Substitutions in a minibinder against a Mytilus coruscus C1q domain-containing protein

The target is a C1q domain-containing protein from Mytilus coruscus.

Target sequence: MVNCLKTEDSLSDNNSENEEQNLKGNAVEKRILPRSFGQVVAFYAYMSKPQNNPGARHTLVFDVLRTNIYSGYNGATGIFTVPTSGVYIFTFTVRATCNSHFSFEIVQNGIVQGSVVVDTISQNAVCSSAHSTGTIVTSTLRGDTVLVRTHSTNQPFGGIQSNDQGRSSFAGWLID

Starting binder sequence: SGSDRARAAKTPRLIEQLVEKMDPSLTDDTKREVAAALEAGDNRRGLELLLAVAEGKDATLTHVIRKLMQN

This is the structural model for those sequences.
């Protein structure tokens, strides 16, 4: 604990290797936000393409990883594995194609923590895609899993849209 | 008009998609009755047959069916 207050041991002092410590970046920020300041856990991913006619309890895979810093997001499985215990924010946006109805769930360790609905069912010749965004704030332990899926038992109808005009996406980060 | 006709014809396609999604829960008799209703142009009858299966069991499919019946 001692010099671990990081205030005095801000490395600027005994930095014989100042080059590496400069590469730690933002030394000023470490001083303002001490201990753990360098610990960033964050991810942001989106779907590269639509998914047609998924079933119930289908885990969404956000395969394009734009941010995955110290994070356990697996772009092949769609699962975030918490690398460091703490309070996290998770947010996801799900876009549905025309004539769709989805209930989506965000799930931590198999337990539903939040949900959204997207409905674009229309008999009109002109119908549009739409999206919903869900956000949760939750306590986690290292090793917890977090994912977004379709409703566990109700069958979704239609398709999930994701293209350059609007991405379905998933993000999360450690608050502190 | 042809545009209004095309909109009305979209509903039979959605009913067929519902049948495919619900197939594990449908009897062969129900599938035949829905097919007969669509052949006769009776979209409402087809939807009523599917609603009887979905109602109380699948809230999403129930919602979709009811929304299509609102016309």
């Amino acid at each position: 604990m001692v010099n671990c207050l990081k205030t005095e041991d801000s490395l600027s002092d005994n930095n014989s290797e100042n080059e590496e410590q400069n590469l730690k970046g933002n030394a000023v920020e470490k001083r303002i936000l001490p201990r753990s300041f360098g610990q960033v856990v964050a991810f942001y991913a989106y779907m590269s393409k639509p998914q047609n006619n998924p079933g119930a309890r289908h885990t969404l895979v956000f395969d394009v990883l734009r941010t995955n810093i110290y994070s356990g997001y697996n772009g092949a499985t769609g699962i975030f594995t918490v690398p460091t215990s703490g309070v996290y924010i998770f947010t996801f946006t799900v876009r549905a194609t025309c004539n769709s109805h989805f209930s989506f769930e965000i799930v931590q360790n198999g337990i539903v923590q939040g949900s959204v609905v997207v409905d674009t069912i229309s008999q009109n010749a002109v119908c549009s895609s739409a999206h919903s965004t869900g956000t949760i704030v939750t306590s986690t332990l290292r090793g917890d899993t977090v994912l977004v899926r379709t409703h566990s038992t109700n069958q979704p109808f239609g398709g999930i849209q994701s293209n350059d005009q609007g991405r379905s996406s998933f993000a999360g980060w450690l608050i502190d | 008009s042809g545009s209004d006709r095309a909109r009305a014809a979209k509903t039979p396609r959605l009913i067929e998609q519902l049948v495919e999604k619900m197939d594990p829960s449908l009897t062969d008799d129900t599938k035949r009755e829905v097919a007969a209703a669509l052949e006769a142009g009776d979209n409402r009858r087809g939807l009523e047959l599917l609603l009887a299966v979905a109602e109380g069991k699948d809230a999403t499919l129930t919602h979709v069916i009811r929304k299509l019946m609102q016309n």

Every structure and every effect on binding reported here is a computational prediction, and none has been measured.

The first step changes binder His63 to Arg, and predicted binding goes down relative to the starting design, which remains the baseline. His63, in helix 4, lies against target His101 and forms a hydrogen bond with target Asp119. Arginine keeps the His101 contact but loses the hydrogen bond. Its charge could complement an aspartate, so the longer side chain probably puts that charge in an unsuitable place.

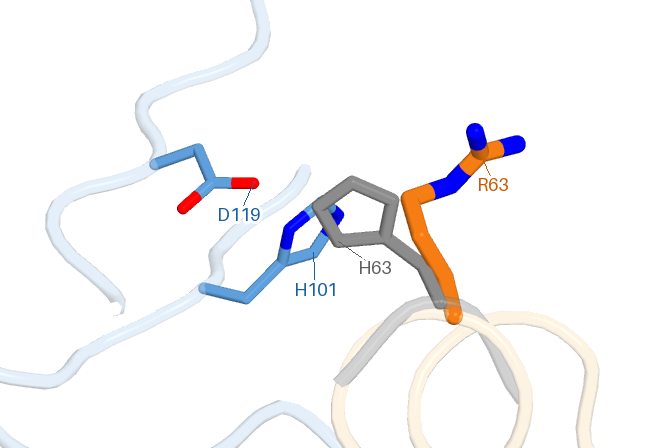
Binder His63 to Arg, with the old side chain in gray, the new one in orange, and target His101 and Asp119 in blue. Throughout, dashed lines are the polar contacts of just the one model drawn; the description keeps to bonds found in a majority of the models.

Assuming the binder acquires Ala8 to Ser, the complex is expected to be about as stable as before. Neither residue makes a lasting contact with the target from this helix 1 position, so the added hydroxyl has no evident partner there. The baseline keeps alanine.

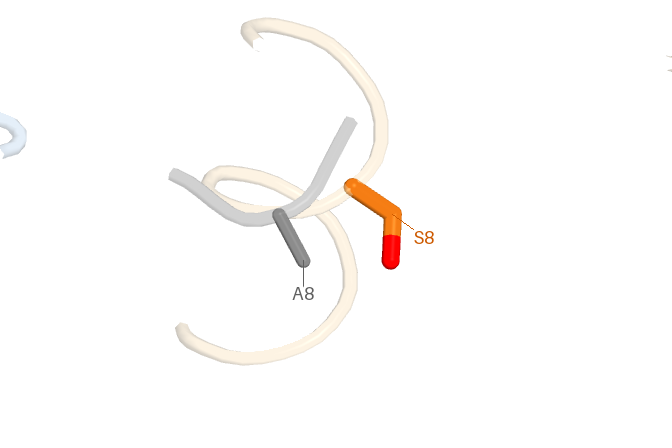
Binder Ala8 to Ser, with no target residue near enough to show.

With Leu68 to Val in binder helix 4, the modelled complex seems more loosely bound. Leucine touches target Ile121 and Gln123, and its backbone forms a hydrogen bond with Gln123. Valine preserves the interactions with Gln123 but no longer reaches Ile121. The loss of that hydrophobic contact is the likely cost, and leucine stays.

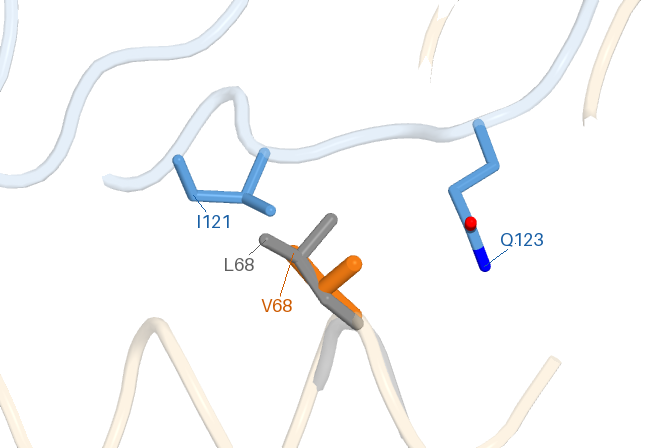
Binder Leu68 to Val beside target Ile121 and Gln123.

Versus the baseline, a binder carrying Lys21 to Glu is predicted to bind far worse. From helix 1, lysine runs along target Gln155 and forms hydrogen bonds with target Asn53 and the backbone of Pro54 and Pro156. The variant cannot be placed reliably on the target and is dropped. A proline backbone offers only a carbonyl acceptor, which suits the lysine amino group, so the penalty plausibly arises because a carboxylate cannot donate a hydrogen bond.

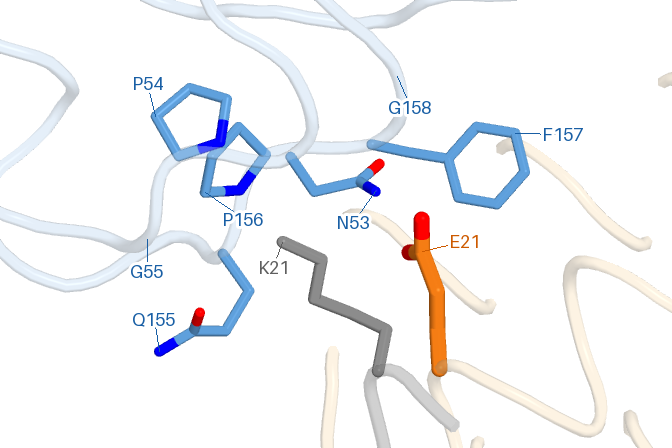
Binder Lys21 to Glu among target residues including Asn53, Pro54, Gln155 and Pro156.

Under the Val64 to Ala substitution in the binder, interaction with the target is predicted to be strongly disfavoured. Valine, in helix 4, nestles against target His101, Ile121 and Phe157. With alanine, no dependable bound arrangement emerges. A lone methyl group probably leaves this largely hydrophobic patch underfilled, and valine is retained.

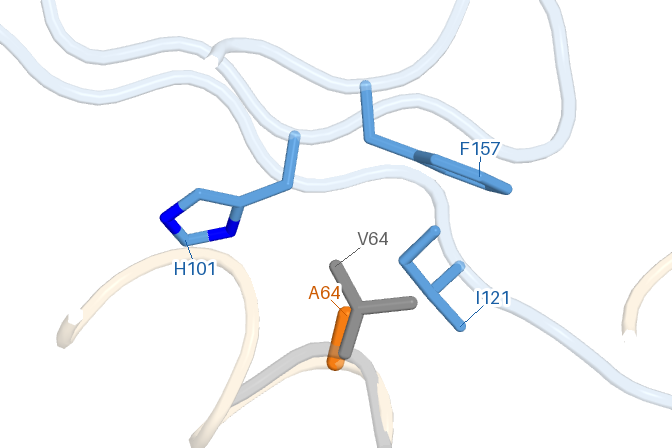
Binder Val64 to Ala, overlaid on the earlier design's pose, with target His101, Ile121 and Phe157.

If binder Leu68 is changed to Arg, predicted binding falls sharply. Leucine's contacts with target Ile121 and Gln123 give way to an uncertain binding mode, and the baseline stands. Together with the valine result, this suggests that the position needs both reach and nonpolar character. Arginine has the length but would bring a charge up against the target's isoleucine.

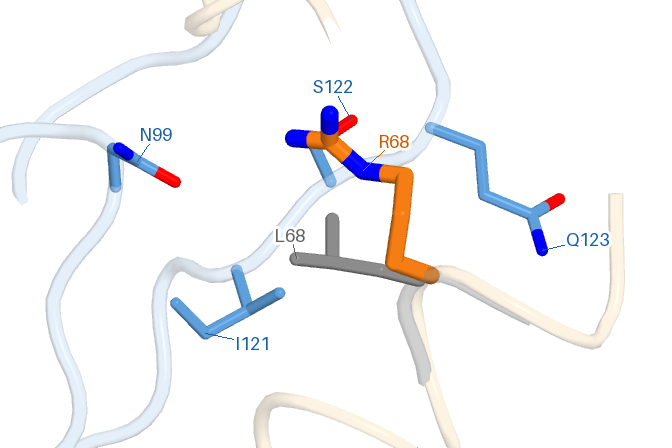
Binder Leu68 to Arg with target Asn99, Ile121, Ser122 and Gln123.

Assuming the binder takes Lys21 to Leu, the complex is expected to be much less stable. Leucine might mimic the hydrocarbon stretch of lysine along target Gln155, but its side chain cannot form the hydrogen bonds to target Asn53, Pro54 and Pro156. The variant has no well-defined placement and is discarded. Since a neutral residue also fares badly, the missing amino group is a likelier explanation than the negative charge of glutamate alone.

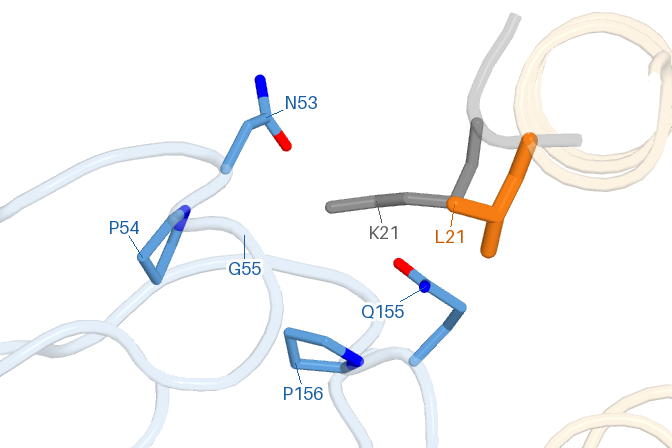
Binder Lys21 to Leu near target Asn53, Pro54, Gly55, Gln155 and Pro156.

With Leu14 to Tyr, Lys21 to Gln and Leu68 to Phe together in the binder, the modelled complex seems more loosely bound. In the baseline, Leu14 in helix 1 rests on target Asn99 and Phe157, Lys21 supplies its hydrogen bonds, and Leu68 meets target Ile121 and Gln123. The variant's position is too uncertain to assign new contacts. The aromatic rings may crowd the interface, or glutamine may fall short of lysine's partners, but these effects cannot be separated. None of the substitutions is kept.

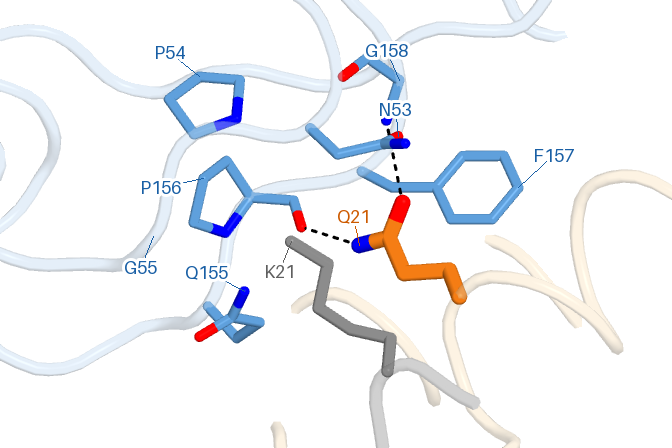
Binder Lys21 to Gln with target residues including Asn53, Pro54, Gln155 and Pro156.

Versus the baseline, a binder combining Thr11 to Ile, Thr60 to Asn and Gln70 to Ala is predicted to bind better. In helix 1, position 11 trades a hydrogen bond with target Gln123 for packing against it. In helix 4, position 60 keeps its contact with target His101 and shifts from target Gln155 to Asn154. Loop position 70, previously without a steady partner, now forms a hydrogen bond to target Gln123 through its backbone.

Elsewhere, binder Lys10 gains a hydrogen bond to target Asn99 and the backbone of binder Lys67 gains one to target Gln123, while binder Leu68 stops packing against that glutamine. The rearrangement around Gln123 may account for the gain, although no single substitution can be credited. All three enter the new baseline.

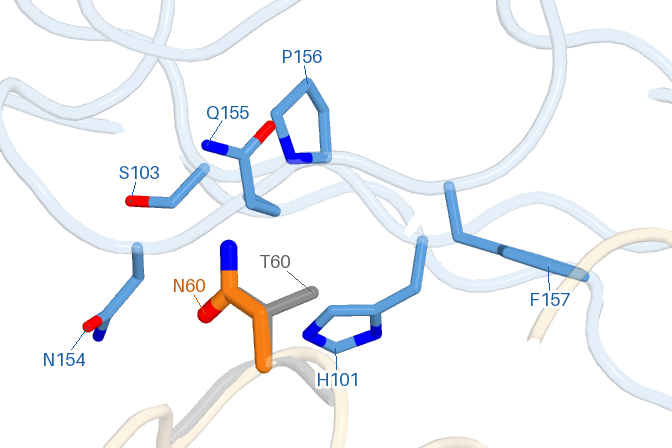
Binder Thr60 to Asn with target residues including His101, Asn154 and Gln155.

Under the binder substitution Val64 to Tyr, the computed interaction is heavily disfavoured. Valine's fit against target His101, Ile121 and Phe157 is replaced by no trustworthy arrangement, and the baseline is unchanged. Tyrosine is probably too bulky where alanine is too small, which points to a narrow size preference.

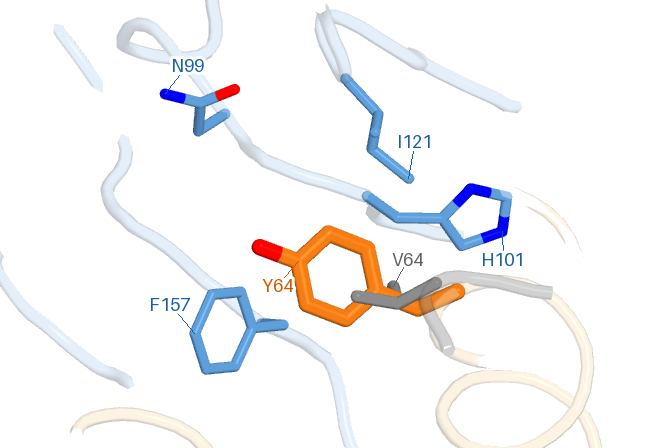
Binder Val64 to Tyr with target Asn99, His101, Ile121 and Phe157.

If Arg7 to Lys, Val64 to Ile and Leu68 to Ile are made together in the binder, predicted binding drops steeply. In the baseline, Arg7 in helix 1 lies against target Gln123 and forms a hydrogen bond with its backbone, while Val64 and Leu68 both touch target Ile121. The variant yields no reliable complex and is set aside. Each substitution is chemically conservative, so side-chain shape appears to matter, but this step does not reveal which position is responsible.

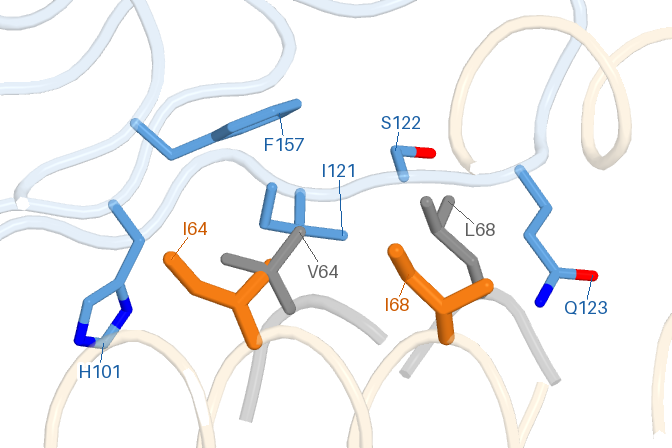
Binder Val64 to Ile and Leu68 to Ile with target His101, Ile121, Ser122, Gln123 and Phe157.

Assuming the binder acquires Leu14 to Lys, the complex is expected to be less stable. Lysine still touches target Asn99 and adds a hydrogen bond to the backbone of target Ser122, but gives up target Phe157. Binder Lys10 also loses its hydrogen bonds to target Asn99 and the backbone of Ser122 and Asn124. In exchange, binder Asp4 forms a salt bridge with target Arg95 and a hydrogen bond with target Ser129, and binder Ala6 pairs backbone to backbone with target Cys127. These new polar contacts apparently do not make up for the losses, and leucine stays.

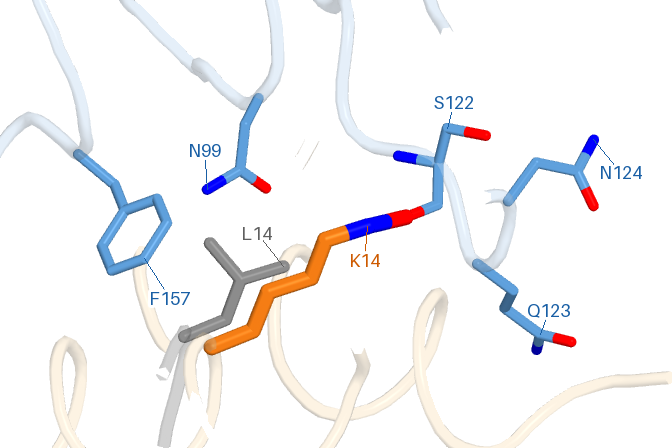
Binder Leu14 to Lys with target Asn99, Ser122, Gln123, Asn124 and Phe157.

With binder Asn60 to Ser, the modelled complex seems more tightly bound. Asparagine touches target His101 and Asn154, whereas serine touches only Asn154. No contact is gained to explain the improvement, though a smaller polar side chain may sit more comfortably here. Ser60 joins the baseline.

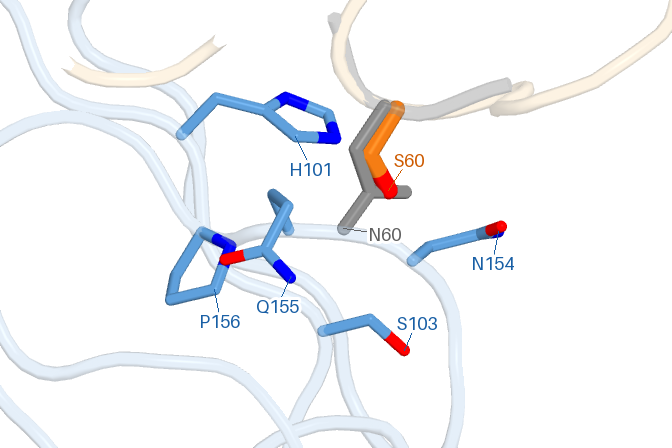
Binder Asn60 to Ser with target His101, Ser103, Asn154, Gln155 and Pro156.

Versus the baseline, a binder with Asp29 to Glu is predicted to bind about equally well. This helix 2 position has no consistent contact with the target before or after, and the charge is unchanged. The substitution is not carried forward.

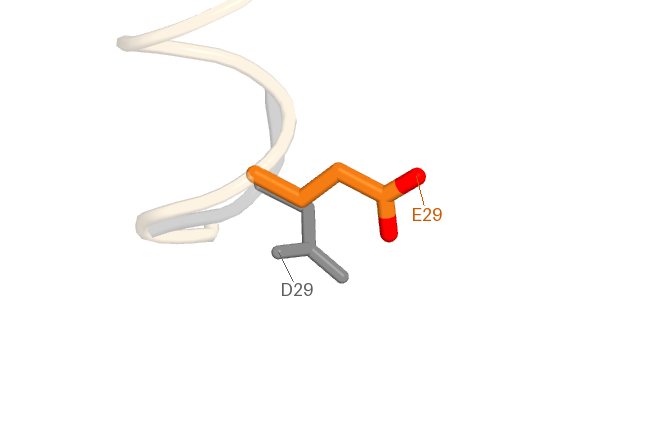
Binder Asp29 to Glu, with no target residue close enough to appear.

Under the binder substitution Pro12 to Ala, interaction with the target is predicted to be favoured. Neither residue steadily touches the target, so the contacts offer no explanation. Proline lacks the backbone amide hydrogen used in helical bonding, and alanine may steady helix 1, which presents the neighbouring Lys10, Ile11 and Leu14 to the target. The substitution is kept.

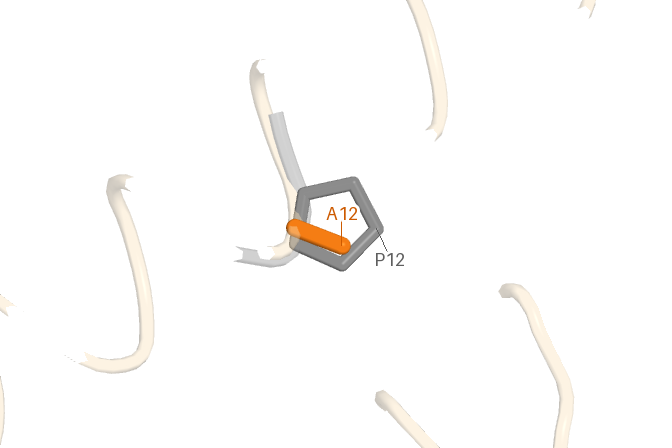
Binder Pro12 to Ala, with no target residue within drawing range.

The best design overall carries Thr11 to Ile, Pro12 to Ala, Thr60 to Ser and Gln70 to Ala. It is predicted to bind far better than the starting binder, and its interface is modelled with confidence.

Final binder sequence: SGSDRARAAKIARLIEQLVEKMDPSLTDDTKREVAAALEAGDNRRGLELLLAVAEGKDASLTHVIRKLMAN

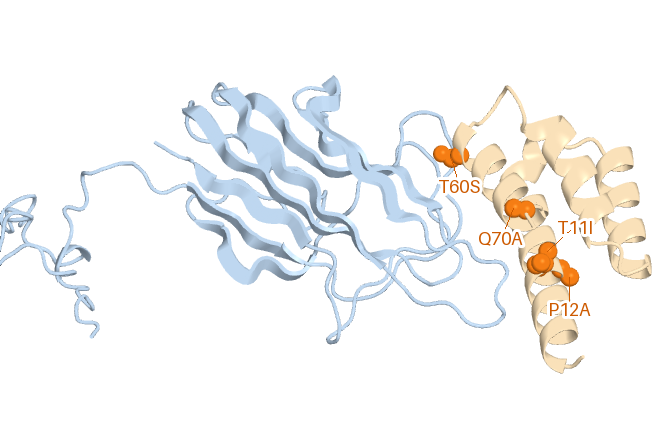
The whole final complex, with the target in pale blue, the binder in pale orange and the side chains that differ from the start as orange spheres.

Against this target, the predictions favour a closely fitted hydrophobic centre presented by binder helices 1 and 4. Binder Leu14, Gln17 and Leu18 cover target Phe157, binder Leu68 reaches target Ile121, and binder Val64 touches both along with target His101. Around this centre they favour well-placed polar groups: binder Lys21 for target Asn53 and the backbone of Pro54 and Pro156, binder His63 and Lys67 for target Asp119, and binder Lys10 for target Asn99 and the backbone of Ser122 and Asn124.

On the binder they also favour a small serine at position 60, alanine over proline at 12 and, on evidence from a combined step only, Ile11 and Ala70 beside target Gln123. The binder changes to avoid are removing the lysine at 21, making 64 much smaller or larger, shortening 68, putting a positive charge at 14 or 68, and exchanging the histidine at 63 for arginine.